Biochemist: The target is a type II toxin-antitoxin system RelE/ParE family toxin from Thermoproteota, possibly one domain of it: MNTFNIKVKRRAFRALERLPRDYRLRVLEVLDELSINPIPFREYDLKKLKGYEDTFRIRIGDIRIVYTIDWDARNITVHYVGHRERAY

The starting minibinder is: MTEKEFDEHLAYIDEVAANGSEREYTQAIGTIAAYLIGKGYVNKNEFVDAISKKLSPETREAFYDFFESSDDSDDDDDDDDDDFEDFFDD

Modelled complex:
């Protein structure tokens, strides 16, 4: 059992739904990857966010995905999906 | 964290390198590094020094780029700060 459960917060989920189809599919692929590889530093542009515990950001072009890992529970919570210049 | 426990993580990484794909190997490195550094058990320099001989130059550079950003220079564009706290409270 080495997979993580992915939980997408409501605001992030709504933002994901509003993305154009191509971007939405790319984000969903990232989320699938996170369930088996929570730190995909070779696959994506990944940074750890300073000041927040176990929280990371992946950038796909103009889209950012911010998530936190709970290592003990094996849960990943996706807090944000969206463009830098727009908050949704 | 004892040196024995640290060495056990490194041995696991070596086992994955011998028995798994390069993708599995880099996944193990990234996951173990983020866990140990996130818990405060090692810093990035100690981890990189311990595994640097095991990494290809390209993998080591990607790994260091990941950690260099987290150490932060200050280049922030502040693109991460804007809505970040609001989403945590939701």
């Amino acid at each position: 059992m080495n997979t993580f459960n992915i939980k997408v917060k409501r605001r992030a989920f709504r933002a994901l739904e509003r993305l154009p189809r191509d971007y939405r599919l790319r984000v969903l692929e990232v989320l699938d990857e996170l369930s088996i590889n929570p730190i995909p530093f070779r696959e994506y542009d990944l940074k750890k966010l300073k000041g927040y515990e176990d929280t990371f950001r992946i950038r796909i072009g103009d889209i950012r995905i911010v998530y936190t890992i709970d290592w003990d529970a094996r849960n990943i919570t996706v807090h944000y999906v969206g463009h830098r210049e727009r908050a949704y | 964290m004892t040196e024995k426990e640290f060495d056990e993580h490194l041995a696991y990484i070596d086992e994955v390198a011998a028995n798994g794909s390069e993708r599995e190997y880099t996944q193990a490195i990234g996951t173990i590094a983020a866990y140990l550094i996130g818990k405060g058990y090692v810093n990035k320099n100690e981890f990189v020094d311990a595994i640097s001989k095991k990494l290809s130059p390209e993998t080591r550079e990607a790994f260091y780029d990941f950690f260099e950003s987290s150490d932060d220079s200050d280049d922030d564009d502040d693109d991460d700060d804007d809505d970040f706290e609001d989403f945590f409270d939701d």

Structural biologist: Every structure and binding effect here is computed, not measured.

Biochemist: Is predicted binding preserved, improved or reduced following D86Q+D90E?

Structural biologist: Reduced. At the binder's C-terminal end, D86 grazes target R11 and D90 rests against it. The mutant cannot be placed reliably. Losing a negative charge near that arginine may hurt, but the two changes can't be separated.

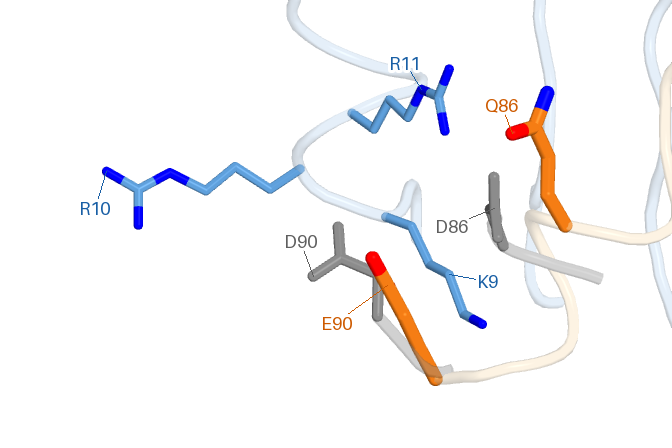
D86Q+D90E near target K9, R10 and R11, with old side chains gray, new ones orange and target residues blue. Here and below, any dashes link polar atoms that lie close in one sampled model; only those that persist from model to model count as bonds in the text.

Biochemist: I'd welcome your opinion on whether F66E+F84Y pushes the expected affinity up or down.

Structural biologist: Far down. Binder F66, in helix 4, nestles among target I39, F41, L46, K47 and F56, while F84, in helix 5, meets target L49 and V66. No dependable complex emerges. I suspect the charge in F66's greasy site, though neither change is isolated.

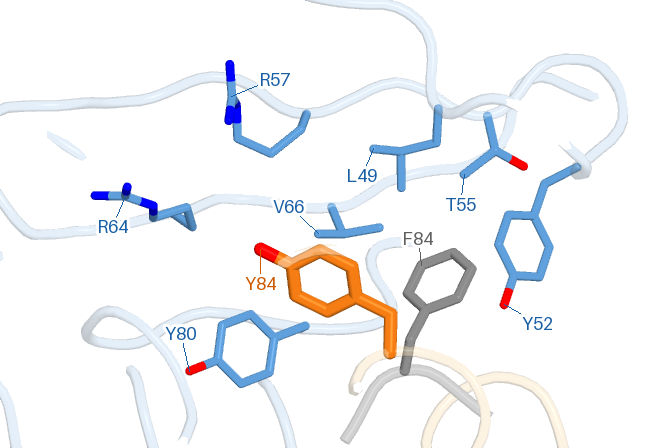
F84Y among target L49, R64, V66 and Y80.

Biochemist: If A62N went into the binder, would the modelled complex be more or less stable?

Structural biologist: Much less stable. Binder A62, in helix 4, lies against target F41, and with asparagine the binding geometry becomes uncertain. A larger, polar side chain probably fits poorly beside that ring.

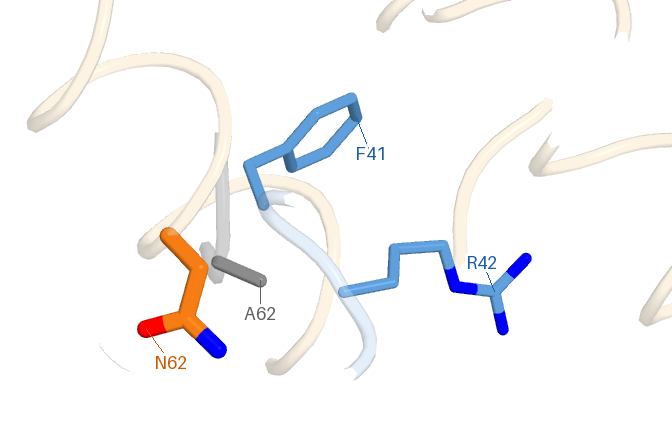
A62N beside target F41 and R42.

Biochemist: If F88I were adopted, would it be worth keeping for binding purposes?

Structural biologist: No, predicted binding declines sharply. Binder F88, in helix 5, contacts target Y52, T55 and H79, and its backbone hydrogen-bonds to target K9. The mutant finds no convincing position. Isoleucine is hydrophobic too, so the ring's shape and reach seem to matter.

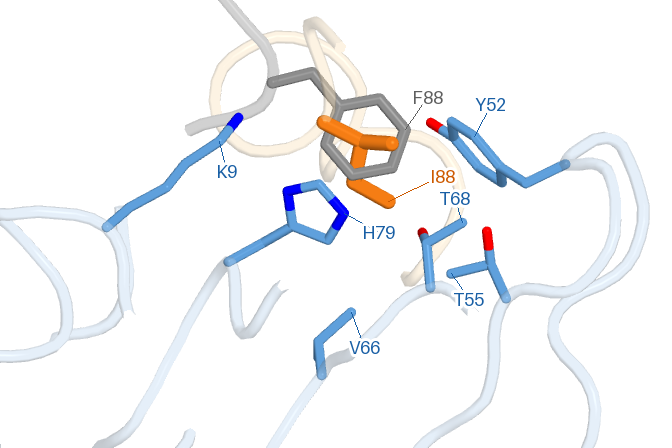
F88I near target K9, Y52, T55 and H79.

Biochemist: Does S70Y preserve, improve or reduce predicted binding?

Structural biologist: It improves it, and this mutant becomes the running best. Serine and tyrosine both touch target K48 from helix 4, but a ring can presumably cover more of the lysine's hydrocarbon stem. Binder S69 also gains a hydrogen bond to that lysine's backbone, while binder F87 loses contact with target R11.

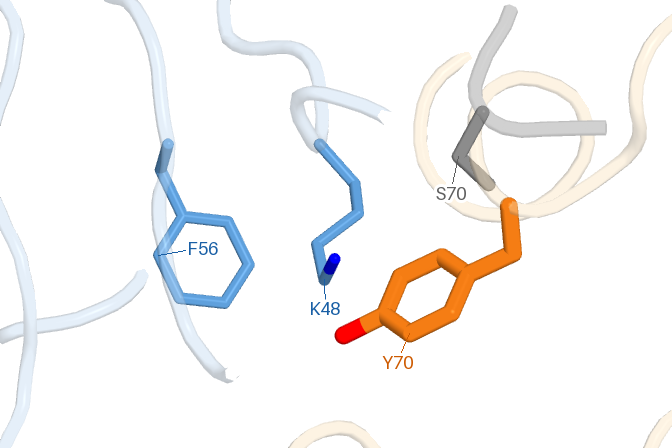
S70Y beside target K48 and F56.

Biochemist: Would you expect F66H to push affinity up or down?

Structural biologist: Far down from the running best, with no trustworthy placement. Histidine keeps a ring but is smaller and more polar, which probably suits the hydrophobic patch of target I39, F41, L46 and F56 poorly.

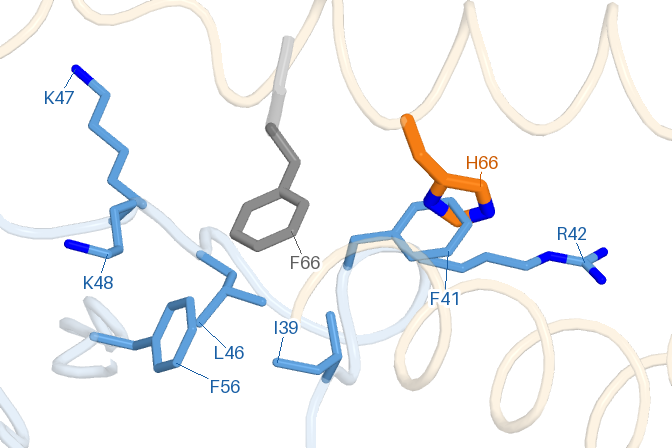
F66H, laid onto the earlier pose, among target I39, F41, L46 and F56.

Biochemist: With E22W, is the modelled complex more or less stable?

Structural biologist: Much less stable. In the running best, E22 in helix 2 has no lasting target partner. Tryptophan reaches target R42, binder D76 pairs with target K47, and binder F87 regains target R11. Binder T26 loses target F41, perhaps because of the added bulk, but the contacts don't explain so large a drop.

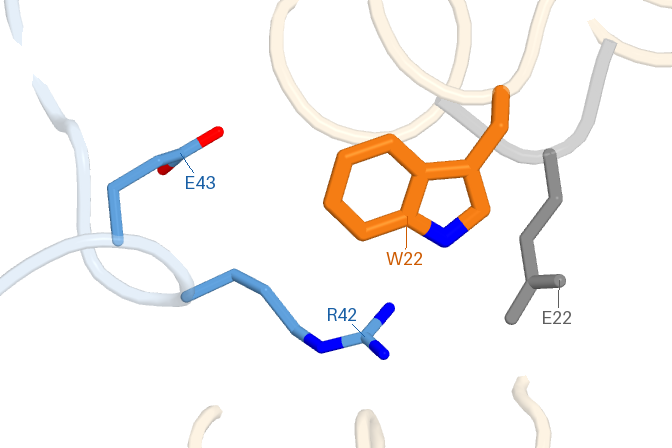
E22W near target R42 and E43.

Biochemist: Would T59M be worth keeping?

Structural biologist: Not especially; predicted binding barely changes, so it is left out. Binder T59, in helix 4, touches target F41 and R42 and hydrogen-bonds to the arginine. Methionine only brushes R42, while binder F87 recovers target R11. Either that compensates or the threonine's contacts contribute little.

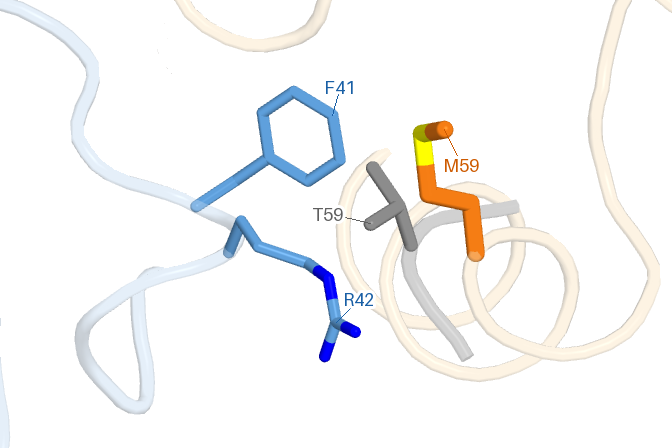
T59M beside target F41 and R42.

Biochemist: Is predicted binding preserved, improved or reduced with K39L+Y70A+F88A?

Structural biologist: Greatly reduced, and the arrangement is unresolved. Binder K39, in helix 2, only skims target D54 and W71, but the alanines remove rings that lie against target K48 and Y52. Those losses are plausible causes, though the changes come together.

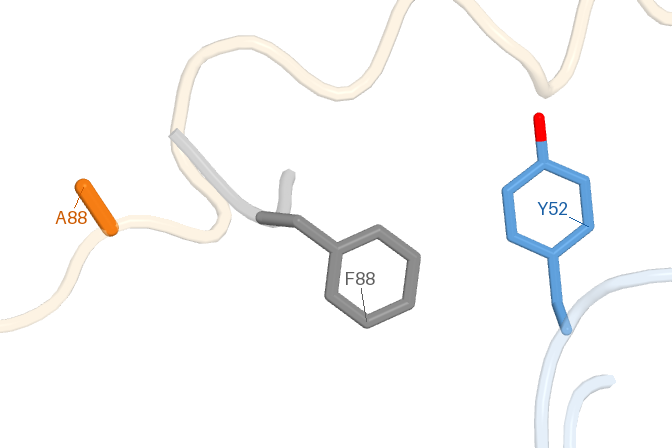
F88A, laid onto the earlier pose, near target Y52.

Biochemist: What's your view on Y12H+Y35L+D81N: expected affinity up or down?

Structural biologist: Far down, with no reliable docking. Binder Y12, in helix 1, makes no persistent target contact, and D81, in helix 5, just grazes target L49. Y35, in helix 2, leans on target W71, so losing that aromatic pairing is one possible cause.

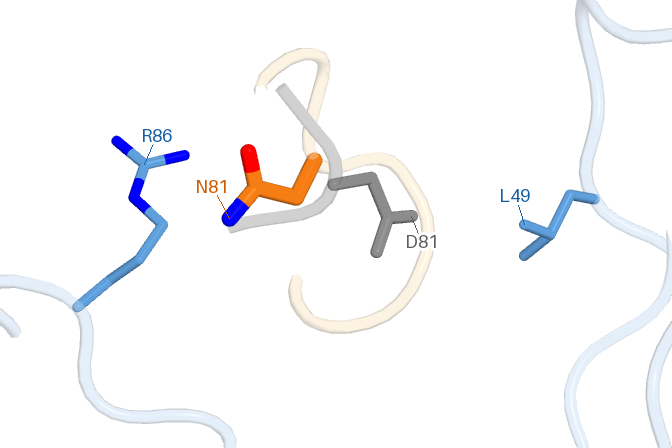
D81N near target L49 and R86.

Biochemist: If D75E+F84Y went in, would the modelled complex be more or less stable?

Structural biologist: More stable, so both are carried forward. Binder position 75, in the acidic loop, gives up a faint contact with target K50. Y84 meets target V66 and Y80, as the phenylalanine does. Elsewhere, binder E58 gains a salt bridge to target R42, and binder F87 returns to target R11. Neither change can take sole credit, but tyrosine is tolerated here, which points to F66E in the earlier pair.

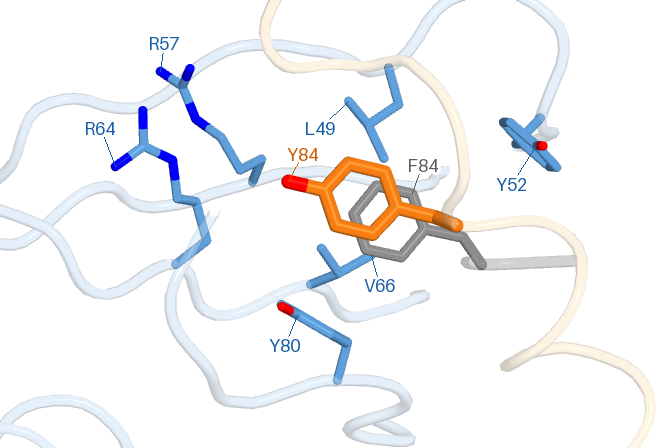
F84Y near target R64, V66 and Y80.

Biochemist: Would T31Q+D80E+D90Q be worth adopting?

Structural biologist: No, predicted binding declines. Binder position 31, in helix 2, keeps target P38 and W71. In the loop, D80 forms salt bridges with target R57, R59 and R64, whereas glutamate turns to target R84 and R86. Q90 loosens the contact with target K9, and binder F87 loses its backbone hydrogen bond there. New salt bridges from binder D74 and D77 to target K50 and K47 apparently don't compensate.

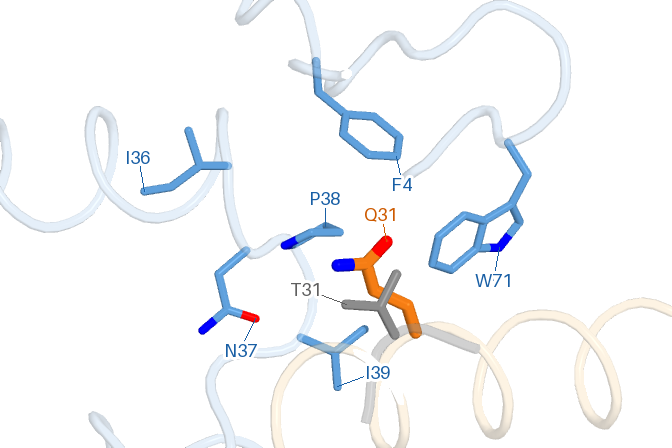
T31Q near target P38, I39 and W71.

Biochemist: Following F63N+Y84F, is predicted binding preserved, improved or reduced?

Structural biologist: Greatly reduced, and no clear binding mode survives. Binder F63, in helix 4, presses against target F41. Y84F restores a residue that earlier designs accommodate by target V66 and Y80, so I lean toward blaming the lost ring at 63.

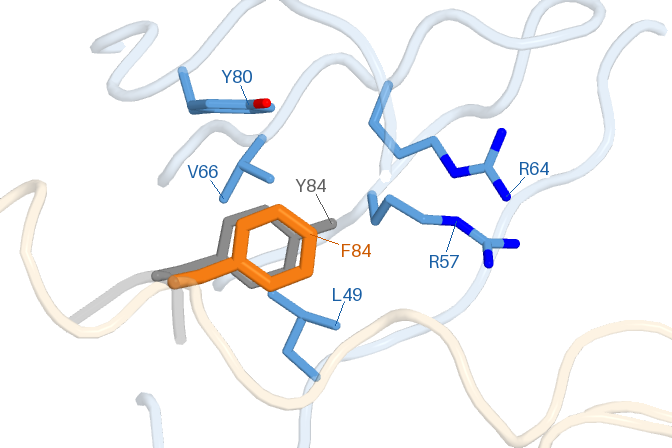
Y84F beside target R64, V66 and Y80.

Biochemist: Does T31Q alone push the expected affinity up or down?

Structural biologist: Down. Glutamine still touches target P38 and W71, and the binder even adds contacts, from T26 to target R42 and from D86's backbone to target R11. Compact threonine may simply fit better; the contacts don't explain it. This change could account for some of the earlier triple mutant's decline.

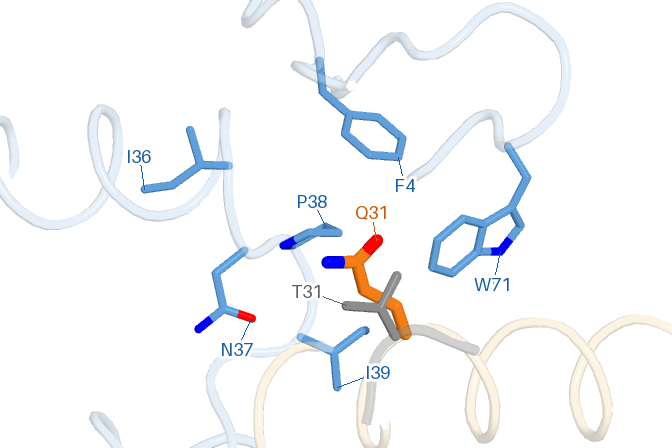
T31Q beside target P38, I39 and W71.

Biochemist: Would F63Y+Y84F make the modelled complex more or less stable?

Structural biologist: Much less stable, with the binder's position in doubt. Even an added hydroxyl may be unwelcome against target F41. But both mutants at binder position 63 also carry Y84F, so removing that hydroxyl near target V66 and Y80 could contribute.

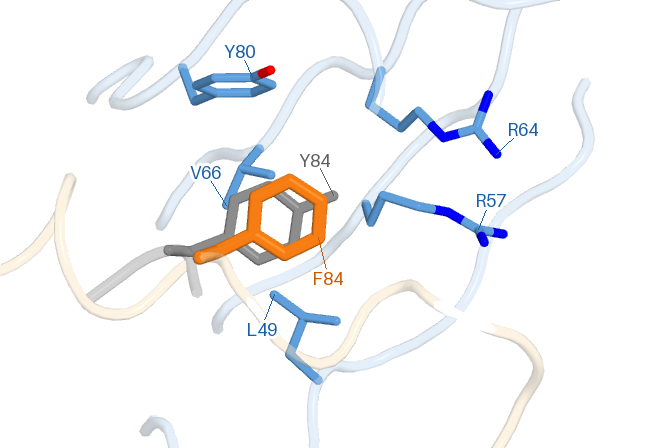
Y84F among target L49, V66 and Y80.

Biochemist: If K39P+A62D were adopted, would it be worth keeping?

Structural biologist: No, predicted binding declines sharply, leaving no credible arrangement. In the running best, binder K39 forms a salt bridge with target D72. Proline removes that charge and may distort helix 2, while aspartate puts a charge against target F41. Either could be enough.

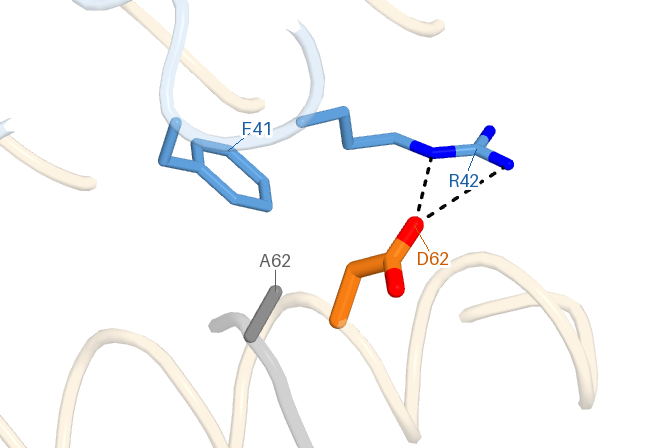
A62D beside target F41 and R42.

Biochemist: Does D81S+D83R+D90Q preserve, improve or reduce predicted binding?

Structural biologist: It improves it, and all three join the running best. In helix 5, D81 only skims target L49 and R57, while serine settles against target L49 and Y52 and hydrogen-bonds to the backbone of target K50. D83 has no regular partner; arginine lies along target R84 and E85 and hydrogen-bonds to E85's backbone, despite R84's like charge. Q90 only brushes target K9 and R11.

In the loop, binder D78 gains a salt bridge and backbone hydrogen bond to target R84 as D80 leaves it, and binder D79 meets target R57. The closer fit of helix 5 may explain the gain, though no change is isolated.

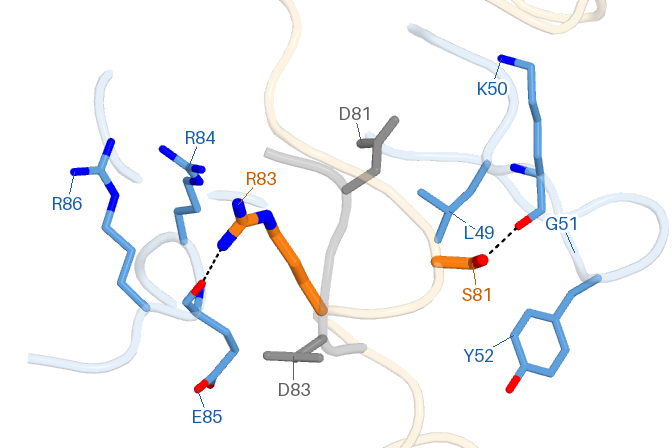
D81S and D83R near target L49, K50, Y52, R84 and E85, with the old binder laid onto the new pose.

Biochemist: Would you expect Y35P+A62E+R83E to move affinity up or down?

Structural biologist: Far down, and the complex cannot be modelled with confidence. Proline removes the ring against target W71 and may kink helix 2. E62 brings charge to target F41, and E83 replaces an arginine that touches target E85 with a potentially repelling acid. Any of them could contribute.

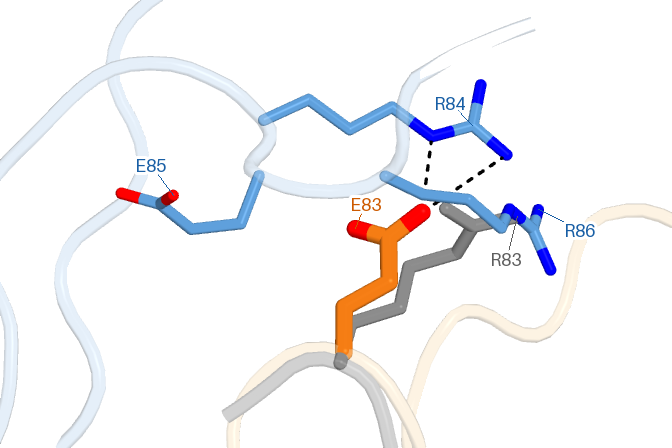
R83E near target R84, E85 and R86.

Biochemist: Which design is best overall?

Structural biologist: The one carrying S70Y+D75E+D81S+D83R+F84Y+D90Q. Its predicted binding is far better than the start's, and its interface is modelled with confidence: MTEKEFDEHLAYIDEVAANGSEREYTQAIGTIAAYLIGKGYVNKNEFVDAISKKLSPETREAFYDFFESYDDSDEDDDDDSDRYEDFFDQ

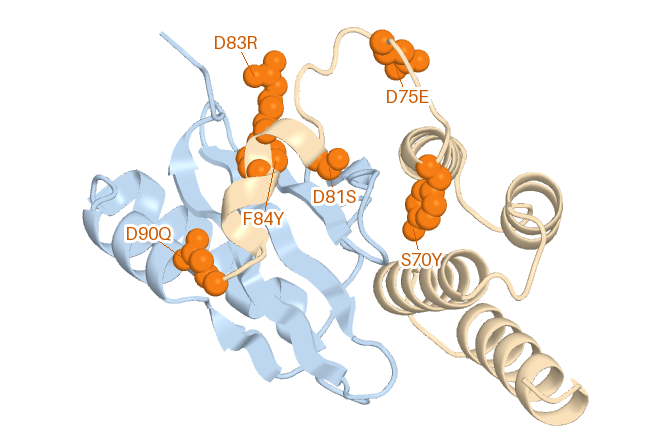
The final complex, with the target pale blue, the binder pale orange and side chains that differ from the start as orange spheres.

Biochemist: What does this target want from a binder?

Structural biologist: The predictions favor a nonpolar face on binder helix 4: small A62 and aromatic F63 against target F41, F66 in the patch around target I39, L46 and F56, and Y70 along target K48. On helix 2, they favor compact T31 by target P38 and W71, and the better designs retain Y35 and K39, which meet target W71 and D72.

On helix 5, they favor rings: Y84 by target V66 and Y80, F87 by target R11, and F88 by target Y52 and H79. Binder S81 and R83, introduced together, add hydrogen bonds to the target's backbone. Acidic loop residues, notably D78 and D79, complement target R84, R57 and R64.

They disfavor polar or charged replacements at binder positions 62 and 66, isoleucine at 88, tryptophan at 22 and glutamine at 31. Changes at 63 and prolines in helix 2 also look risky, though they appear only in combinations. Extra contacts alone don't ensure better predicted binding.